The target was an SMI1/KNR4 family protein from Gammaproteobacteria.

Target sequence: MKVLCEINNILELDDSSTVERLKKYIRLSDGQLNIEKNKEYCVYGILFRDNSPWFYLCLDEDDEYPTPYPTELFNIVDGRQSSFWRLSYASYPNGVVTSSIVFDEWSKDTSFYERLLDDDPEAIKLFRKYRSLMDKE

Starting binder sequence: NKERDKIVEDINKLLEKKTLDEDKIKVKIKKLFEEGGSQAIIDFVKSIVKKPKKEREKVISALRKAQKVAEDKKDKAYEKIAQILIDYLNQ

Backbone model:
């Protein structure tokens, strides 16, 4: 899946209810993101939170982890789902459920993304492998 | 402490970016707490209090994410610690 960035400032979105929802997760007072307009990005997974999809993207070639960006910023230019994606979910004691579409090992391990962010060498190696495979799809 | 200095350097590098890196900042703050306890976090928060508002907002955002996770897991002690640090940064 590939997406084209059309908007890189959340305050430029037309729908005020969408802006209010995104401000819960994006707490930059100027709303400005360091993502390049008119650039295509490979989608490495999808996070579902607050009844909205978010795209896991890498902004740079050497990024060792993806970051979730709101789908409202993009136009889908290649809608094909990765063959490596699996549906996952996590439940918390307060009844909160999160779901995502990510590669198999990530989908089965609720600690994977946190370990990836914590520079775990095995998590990084695995993400790099899947990033390379998904970039070629 | 070399480990603490590396973690602080990593966080400061993330603060300079205009990206959605608050989850990574949250993980690094947790790591800093594991290395140096509450004092390491207090020292870090003090070191950024005079930084531009935009950089302080990123740390506040990361702490609110940590606070929400603690609330969802019913970890009241960590939730309270996160709030104290948020209040300090908003001074």

All structures and binding effects described here were predicted by computation, and none was measured.

The first mutant carried E22I, in the binder's second helix, where the glutamate had no stable contact with the target. The swap was predicted to be damaging, so the starting design remained the baseline. The mutant could not be placed reliably on the target, and with no obvious interaction to lose, the contacts did not explain the result.

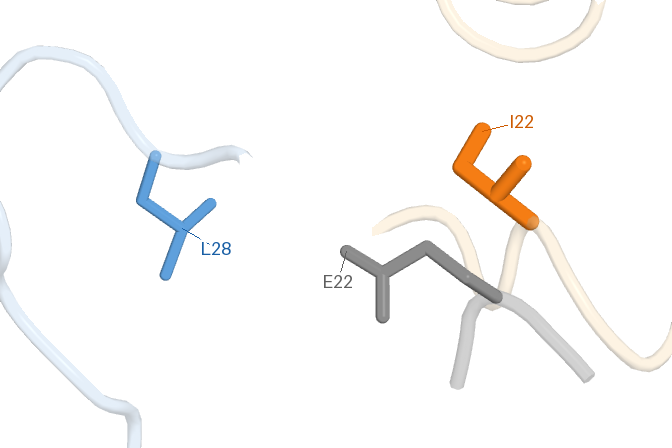
The E22I swap and target L28, with the old side chain in gray, the new one in orange and the target residue in blue. Each close-up shows one of several predicted models, with close polar atoms joined by dashes; the text goes by what most predictions agree on, which may be fewer bonds.

K24V replaced a helix 2 lysine that lay against target Y65 and L117, hydrogen-bonded to the L117 backbone and formed a salt bridge with target D119. This was expected to hurt, and the lysine stayed. No dependable binding mode emerged. Valine is short and uncharged, so it probably could not stand in for a side chain that used both its long hydrocarbon stem and its charged tip.

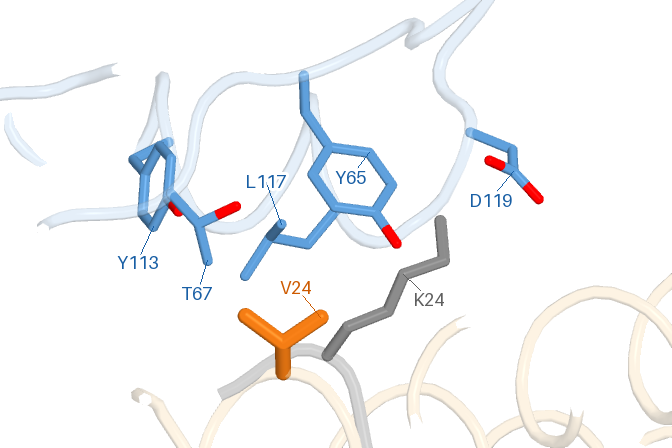
K24V shown with target Y65, T67, Y113, L117 and D119.

K18Y/L20K changed the binder loop leading into helix 2. K18 had rested against target N34, and L20 against target I26, L33 and Y69. The predicted effect was negative, and the pair was dropped. The mutant's position on the target was uncertain. Putting a charge into a hydrophobic patch was a plausible cost of L20K, although neither swap was tested alone.

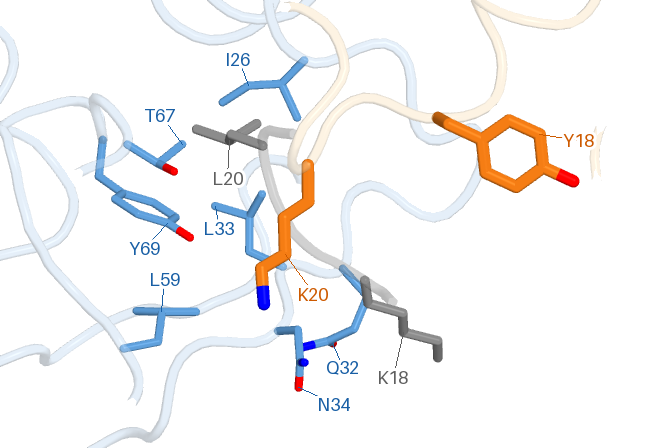
K18Y/L20K among target residues including I26, L33, N34 and Y69.

D23E lengthened an acidic side chain in helix 2 that only grazed target Y113 and L117. It was predicted to be tolerated, without a gain, and the baseline did not change. The glutamate still brushed L117, while binder K24 lost its hydrogen bond to that residue's backbone. Keeping the same charge at a lightly engaged position apparently mattered little.

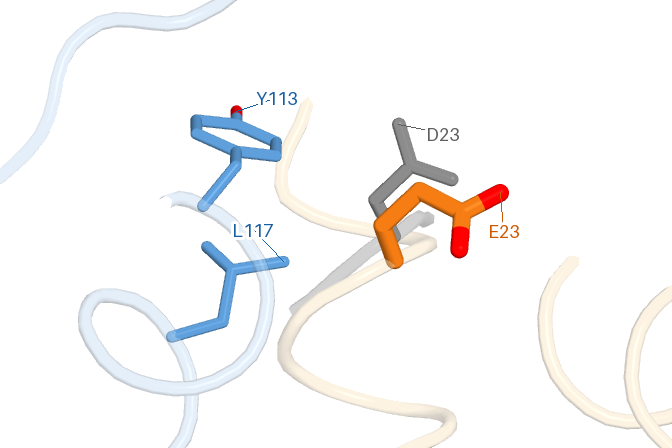
D23E beside target Y113 and L117.

In helix 4, E57H replaced a glutamate that hydrogen-bonded to both the side chain and the backbone of target S29. The mutant was expected to be a weaker binder and was set aside. Its complex could not be modelled with confidence. A histidine ring probably could not reproduce the way the carboxylate accepted hydrogen bonds from this target loop.

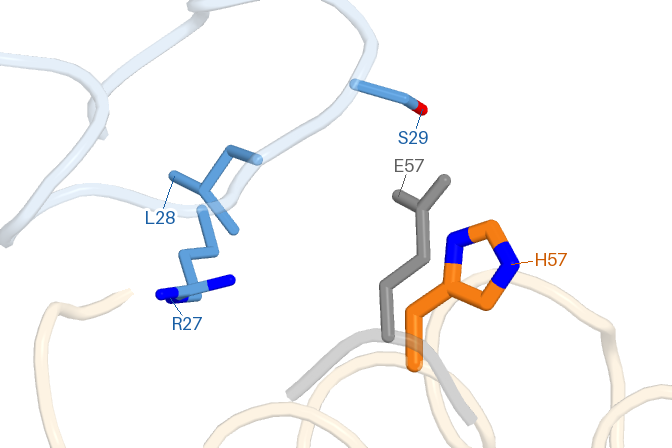
E57H with target R27, L28 and S29.

L20M/K24T altered both the loop leucine that sat against target I26, L33 and Y69 and the helix 2 lysine that engaged target Y65, L117 and D119. The combination was predicted to be severely damaging and was not kept. There was no trustworthy pose to inspect. Threonine, like valine, lacks the reach and charge of lysine, but the methionine may also have contributed.

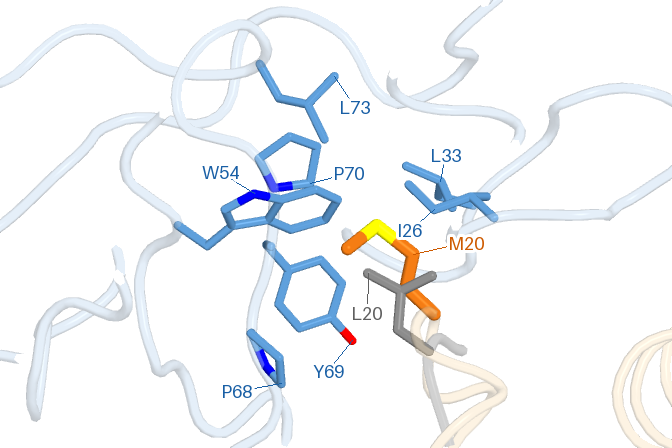
L20M surrounded by target residues including I26, L33, W54 and Y69.

K65L removed a helix 4 lysine whose positive charge lay close to that of target R49. The predicted effect was strongly positive, and this mutant became the baseline. The leucine packed against target Y25. In helix 2, binder D23 gained a salt bridge with target R49, V27 a contact with target E114, and K28 a salt bridge with target D118, though K24 lost its hydrogen bond to the target L117 backbone. The swap likely relieved repulsion while giving the tyrosine ring a hydrophobic partner.

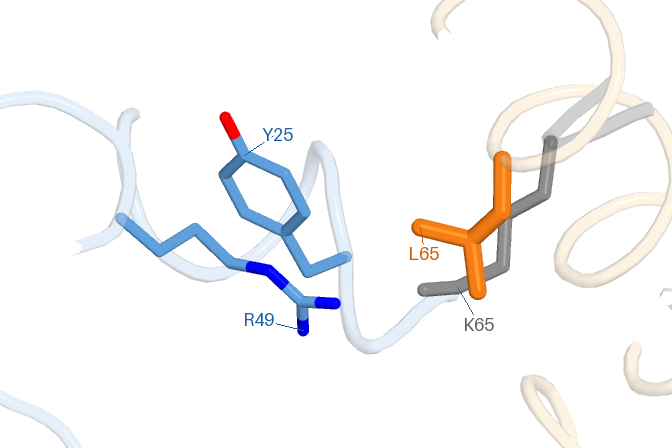
K65L alongside target Y25 and R49.

I41L was made in helix 3, at a position with no lasting target contact. Its predicted effect was neutral, and the isoleucine was retained. The leucine did not engage the target either, consistent with an exchange of similar hydrophobic residues away from the interface.

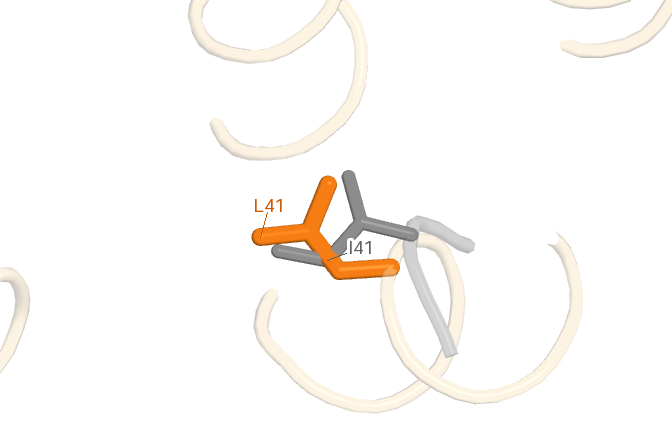
I41L, with no target residue near enough to be drawn.

G36F/K68I combined a swap in helix 2, where the glycine made no steady contact, with one in helix 4, where the lysine only skimmed target V96. Together they were predicted to be advantageous, and both entered the baseline. F36 stayed off the target, whereas I68 joined binder L65 against target Y25. Binder D21 also packed against target Y65, and binder D10 no longer sat near the like charge of target D119. More hydrophobic cover for Y25 was a plausible reason, but an indirect contribution from F36 could not be excluded.

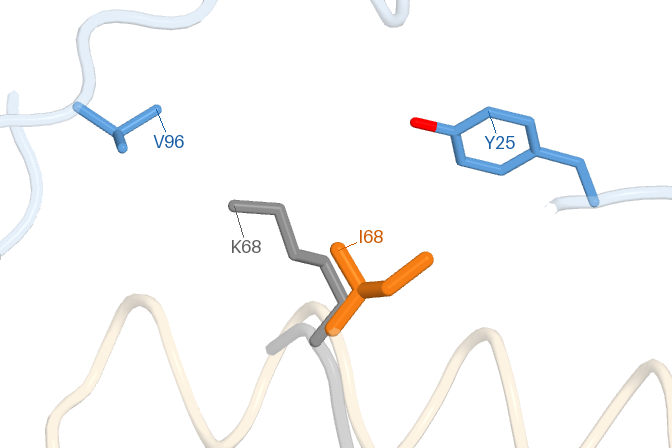
K68I with target Y25 and V96.

R64D reversed the charge of a helix 4 arginine that lay along target R27. It was expected to hurt and was not carried forward. The aspartate did form a salt bridge with R27, but binder I60 lost its packing on that arginine, and binder S61 moved its hydrogen bond from the backbone of target R27 to that of Y25. Binder D72 also lost its packing against target Y92. The new charge pair apparently did not repay the disturbance along the helix.

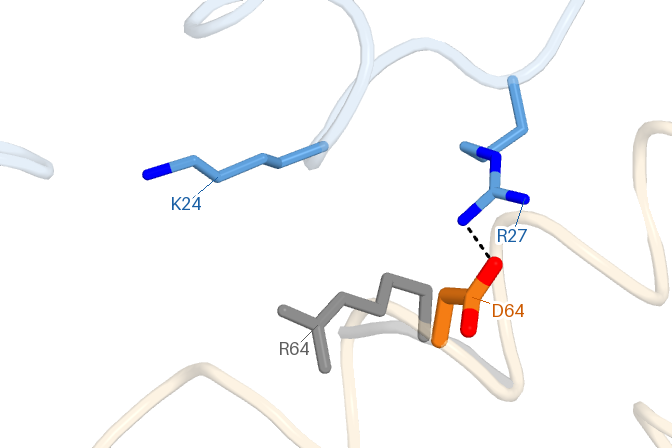
R64D near target K24 and R27.

E57V replaced the helix 4 glutamate, which in this baseline packed against target L28 and S29 as well as hydrogen-bonding to S29. The mutant was expected to be a much weaker binder, so E57 stayed. Valine touched target R27 instead and had no side-chain group to offer S29. Also lost were the salt bridge from binder K54 to target D30, the hydrogen bond from binder S61 to the R27 backbone, and the packing of binder D21 on target Y65. Taken with E57H, this suggested that the carboxylate anchored helix 4 to the target loop.

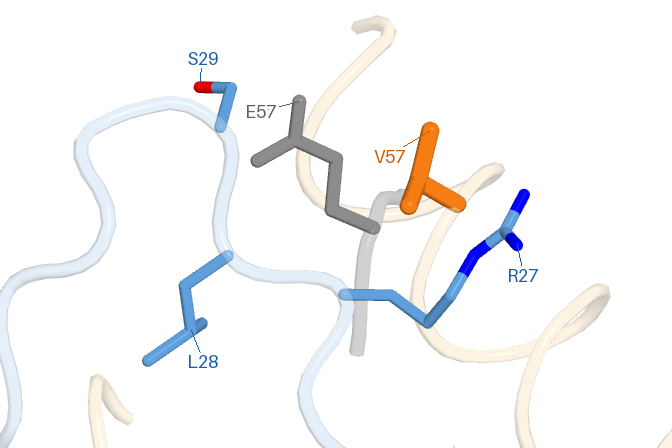
E57V beside target R27, L28 and S29.

L20F/V45A enlarged the loop leucine, by then only in light contact with target I26, L28, L33, T67 and Y69, and trimmed a helix 3 valine that had no steady target partner. The pair was predicted to be tolerated but no better, and the baseline stood. F20 settled against target I26, L28 and L33, while A45 remained out of contact. The patch seemed able to accept an aromatic ring, although opposing effects of the two swaps could have cancelled.

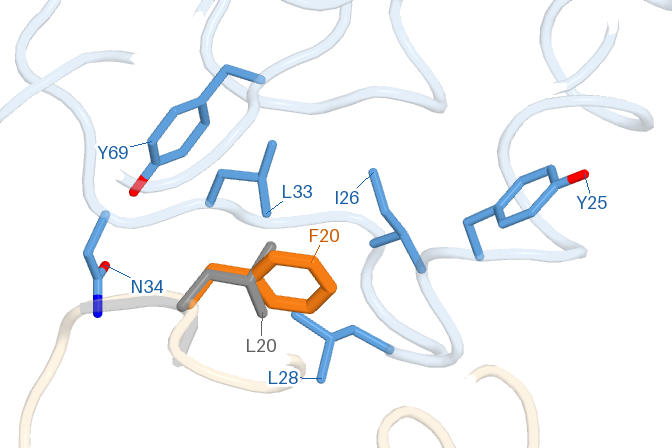
L20F among target residues including I26, L28, L33 and Y69.

E22I was then made on the baseline carrying G36F/K65L/K68I, in which the helix 2 glutamate lightly touched target Y25. Here the swap was expected to help, and it joined the baseline. The isoleucine itself still only grazed Y25. Binder D23 gained packing against target P68, while binder D10 again lay near the like charge of target D119. These contacts did not clearly explain the gain. Possibly a nonpolar residue suited this spot only once binder L65 and I68 lay against Y25, which would fit its negative predicted effect in the starting design.

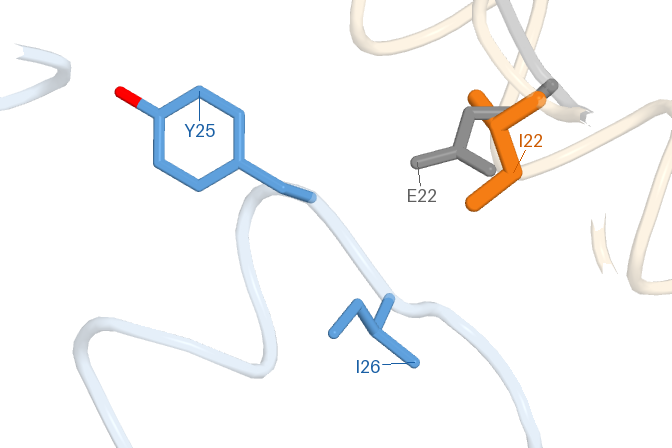
E22I with target Y25 and I26.

K26H changed a helix 2 lysine that had no persistent contact with the target. Predicted binding was essentially unchanged, and the swap was not adopted. The histidine found no partner either. Elsewhere, binder K30 gained a salt bridge with target E114 and the backbone of binder E71 hydrogen-bonded to target N94, while binder D72 lost its packing on N94. These shifts seemed to bring no net benefit.

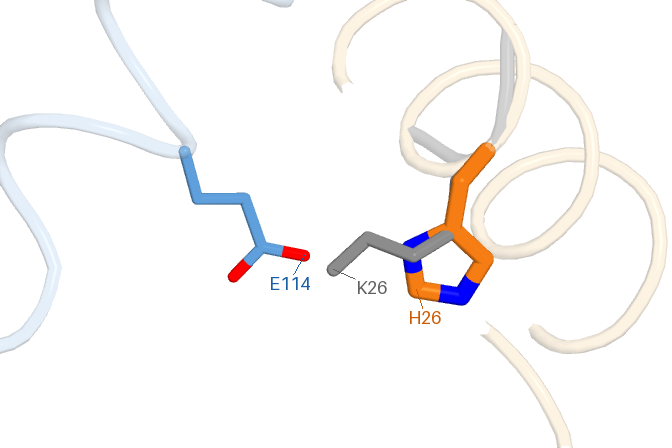
K26H and target E114.

K28R kept the positive charge of a helix 2 lysine that formed salt bridges with target D118 and D119. The predicted effect was strongly negative, and the baseline kept its lysine. Arginine held on to D119 and hydrogen-bonded to the target L117 backbone, but gave up D118. Binder K18 and L20 lost their packing on target N34 and I26, respectively, although binder D10 moved clear of D119. The bulkier guanidinium group probably fitted the acidic pair differently and shifted the nearby binder loop.

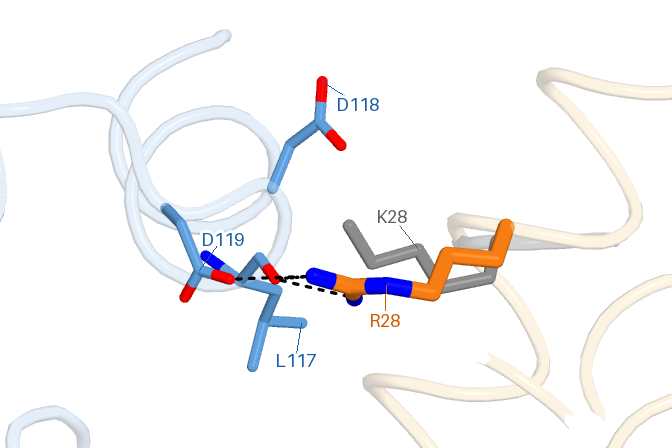
K28R facing target L117, D118 and D119.

V27L/D72L involved both helix 2 and helix 4. V27 had nestled against target E114, L117 and D118. D72 had touched target Y92, N94 and V96, hydrogen-bonding to N94 through both backbone and side chain. The mutant was predicted to be a far weaker binder and was discarded. It had no reliable placement on the target. Leucine may have been too large at position 27, and could not supply the side-chain hydrogen bond at position 72, but the two effects were not separated.

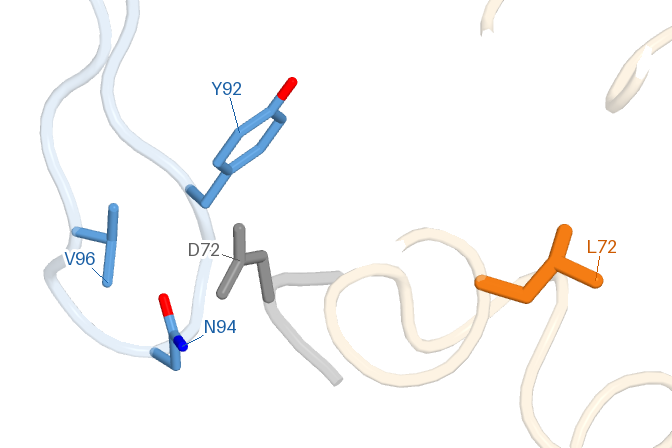
D72L laid onto the earlier design's pose, with target Y92, N94 and V96.

The best design overall was the baseline carrying E22I/G36F/K65L/K68I. It was expected to be a much stronger binder than the start, and its interface was modelled with confidence.

Final binder sequence: NKERDKIVEDINKLLEKKTLDIDKIKVKIKKLFEEFGSQAIIDFVKSIVKKPKKEREKVISALRLAQIVAEDKKDKAYEKIAQILIDYLNQ

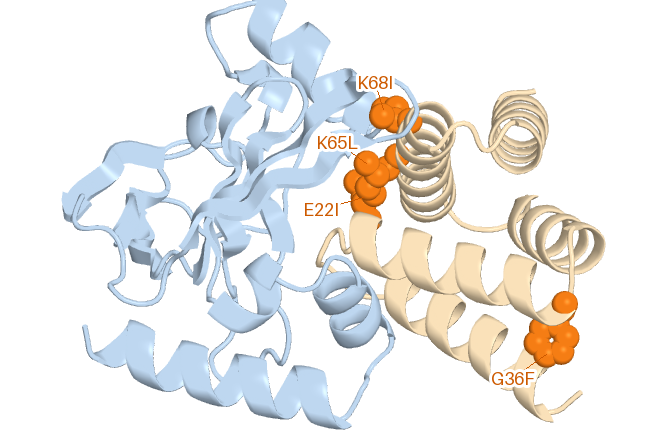
The whole final complex, with the target in pale blue, the binder in pale orange and the side chains that differ from the start as orange spheres.

For this target, the predictions favored a binder whose helices 2 and 4 carried most of the interface. Around target Y25 they favored aliphatic side chains: leucine at binder position 65, the clearest single gain, and isoleucine at 68, which was tested only alongside G36F. Isoleucine at 22 was expected to help only with those swaps present. On helix 2 they favored lysines at 24 and 28 facing the acidic target stretch at D118 and D119. Binder K31 added to that pairing, V27 fitted against the target helix, and D23 paired with target R49.

On helix 4, the predictions favored glutamate at 57 for hydrogen bonding to target S29, and arginine over aspartate at 64 against target R27. Binder K54 paired with target D30, and D72 provided a polar partner for target N94. Loop position 20 appeared to suit a hydrophobic residue, leucine or phenylalanine, against target I26 and L28.

The predictions argued against a positive charge at binder position 65 near target R49, short uncharged residues at 24, loss of the carboxylate at 57, and even arginine at 28. They also disfavored K18Y/L20K and V27L/D72L as pairs, while swaps at the non-contacting positions 26 and 41 offered no predicted gain.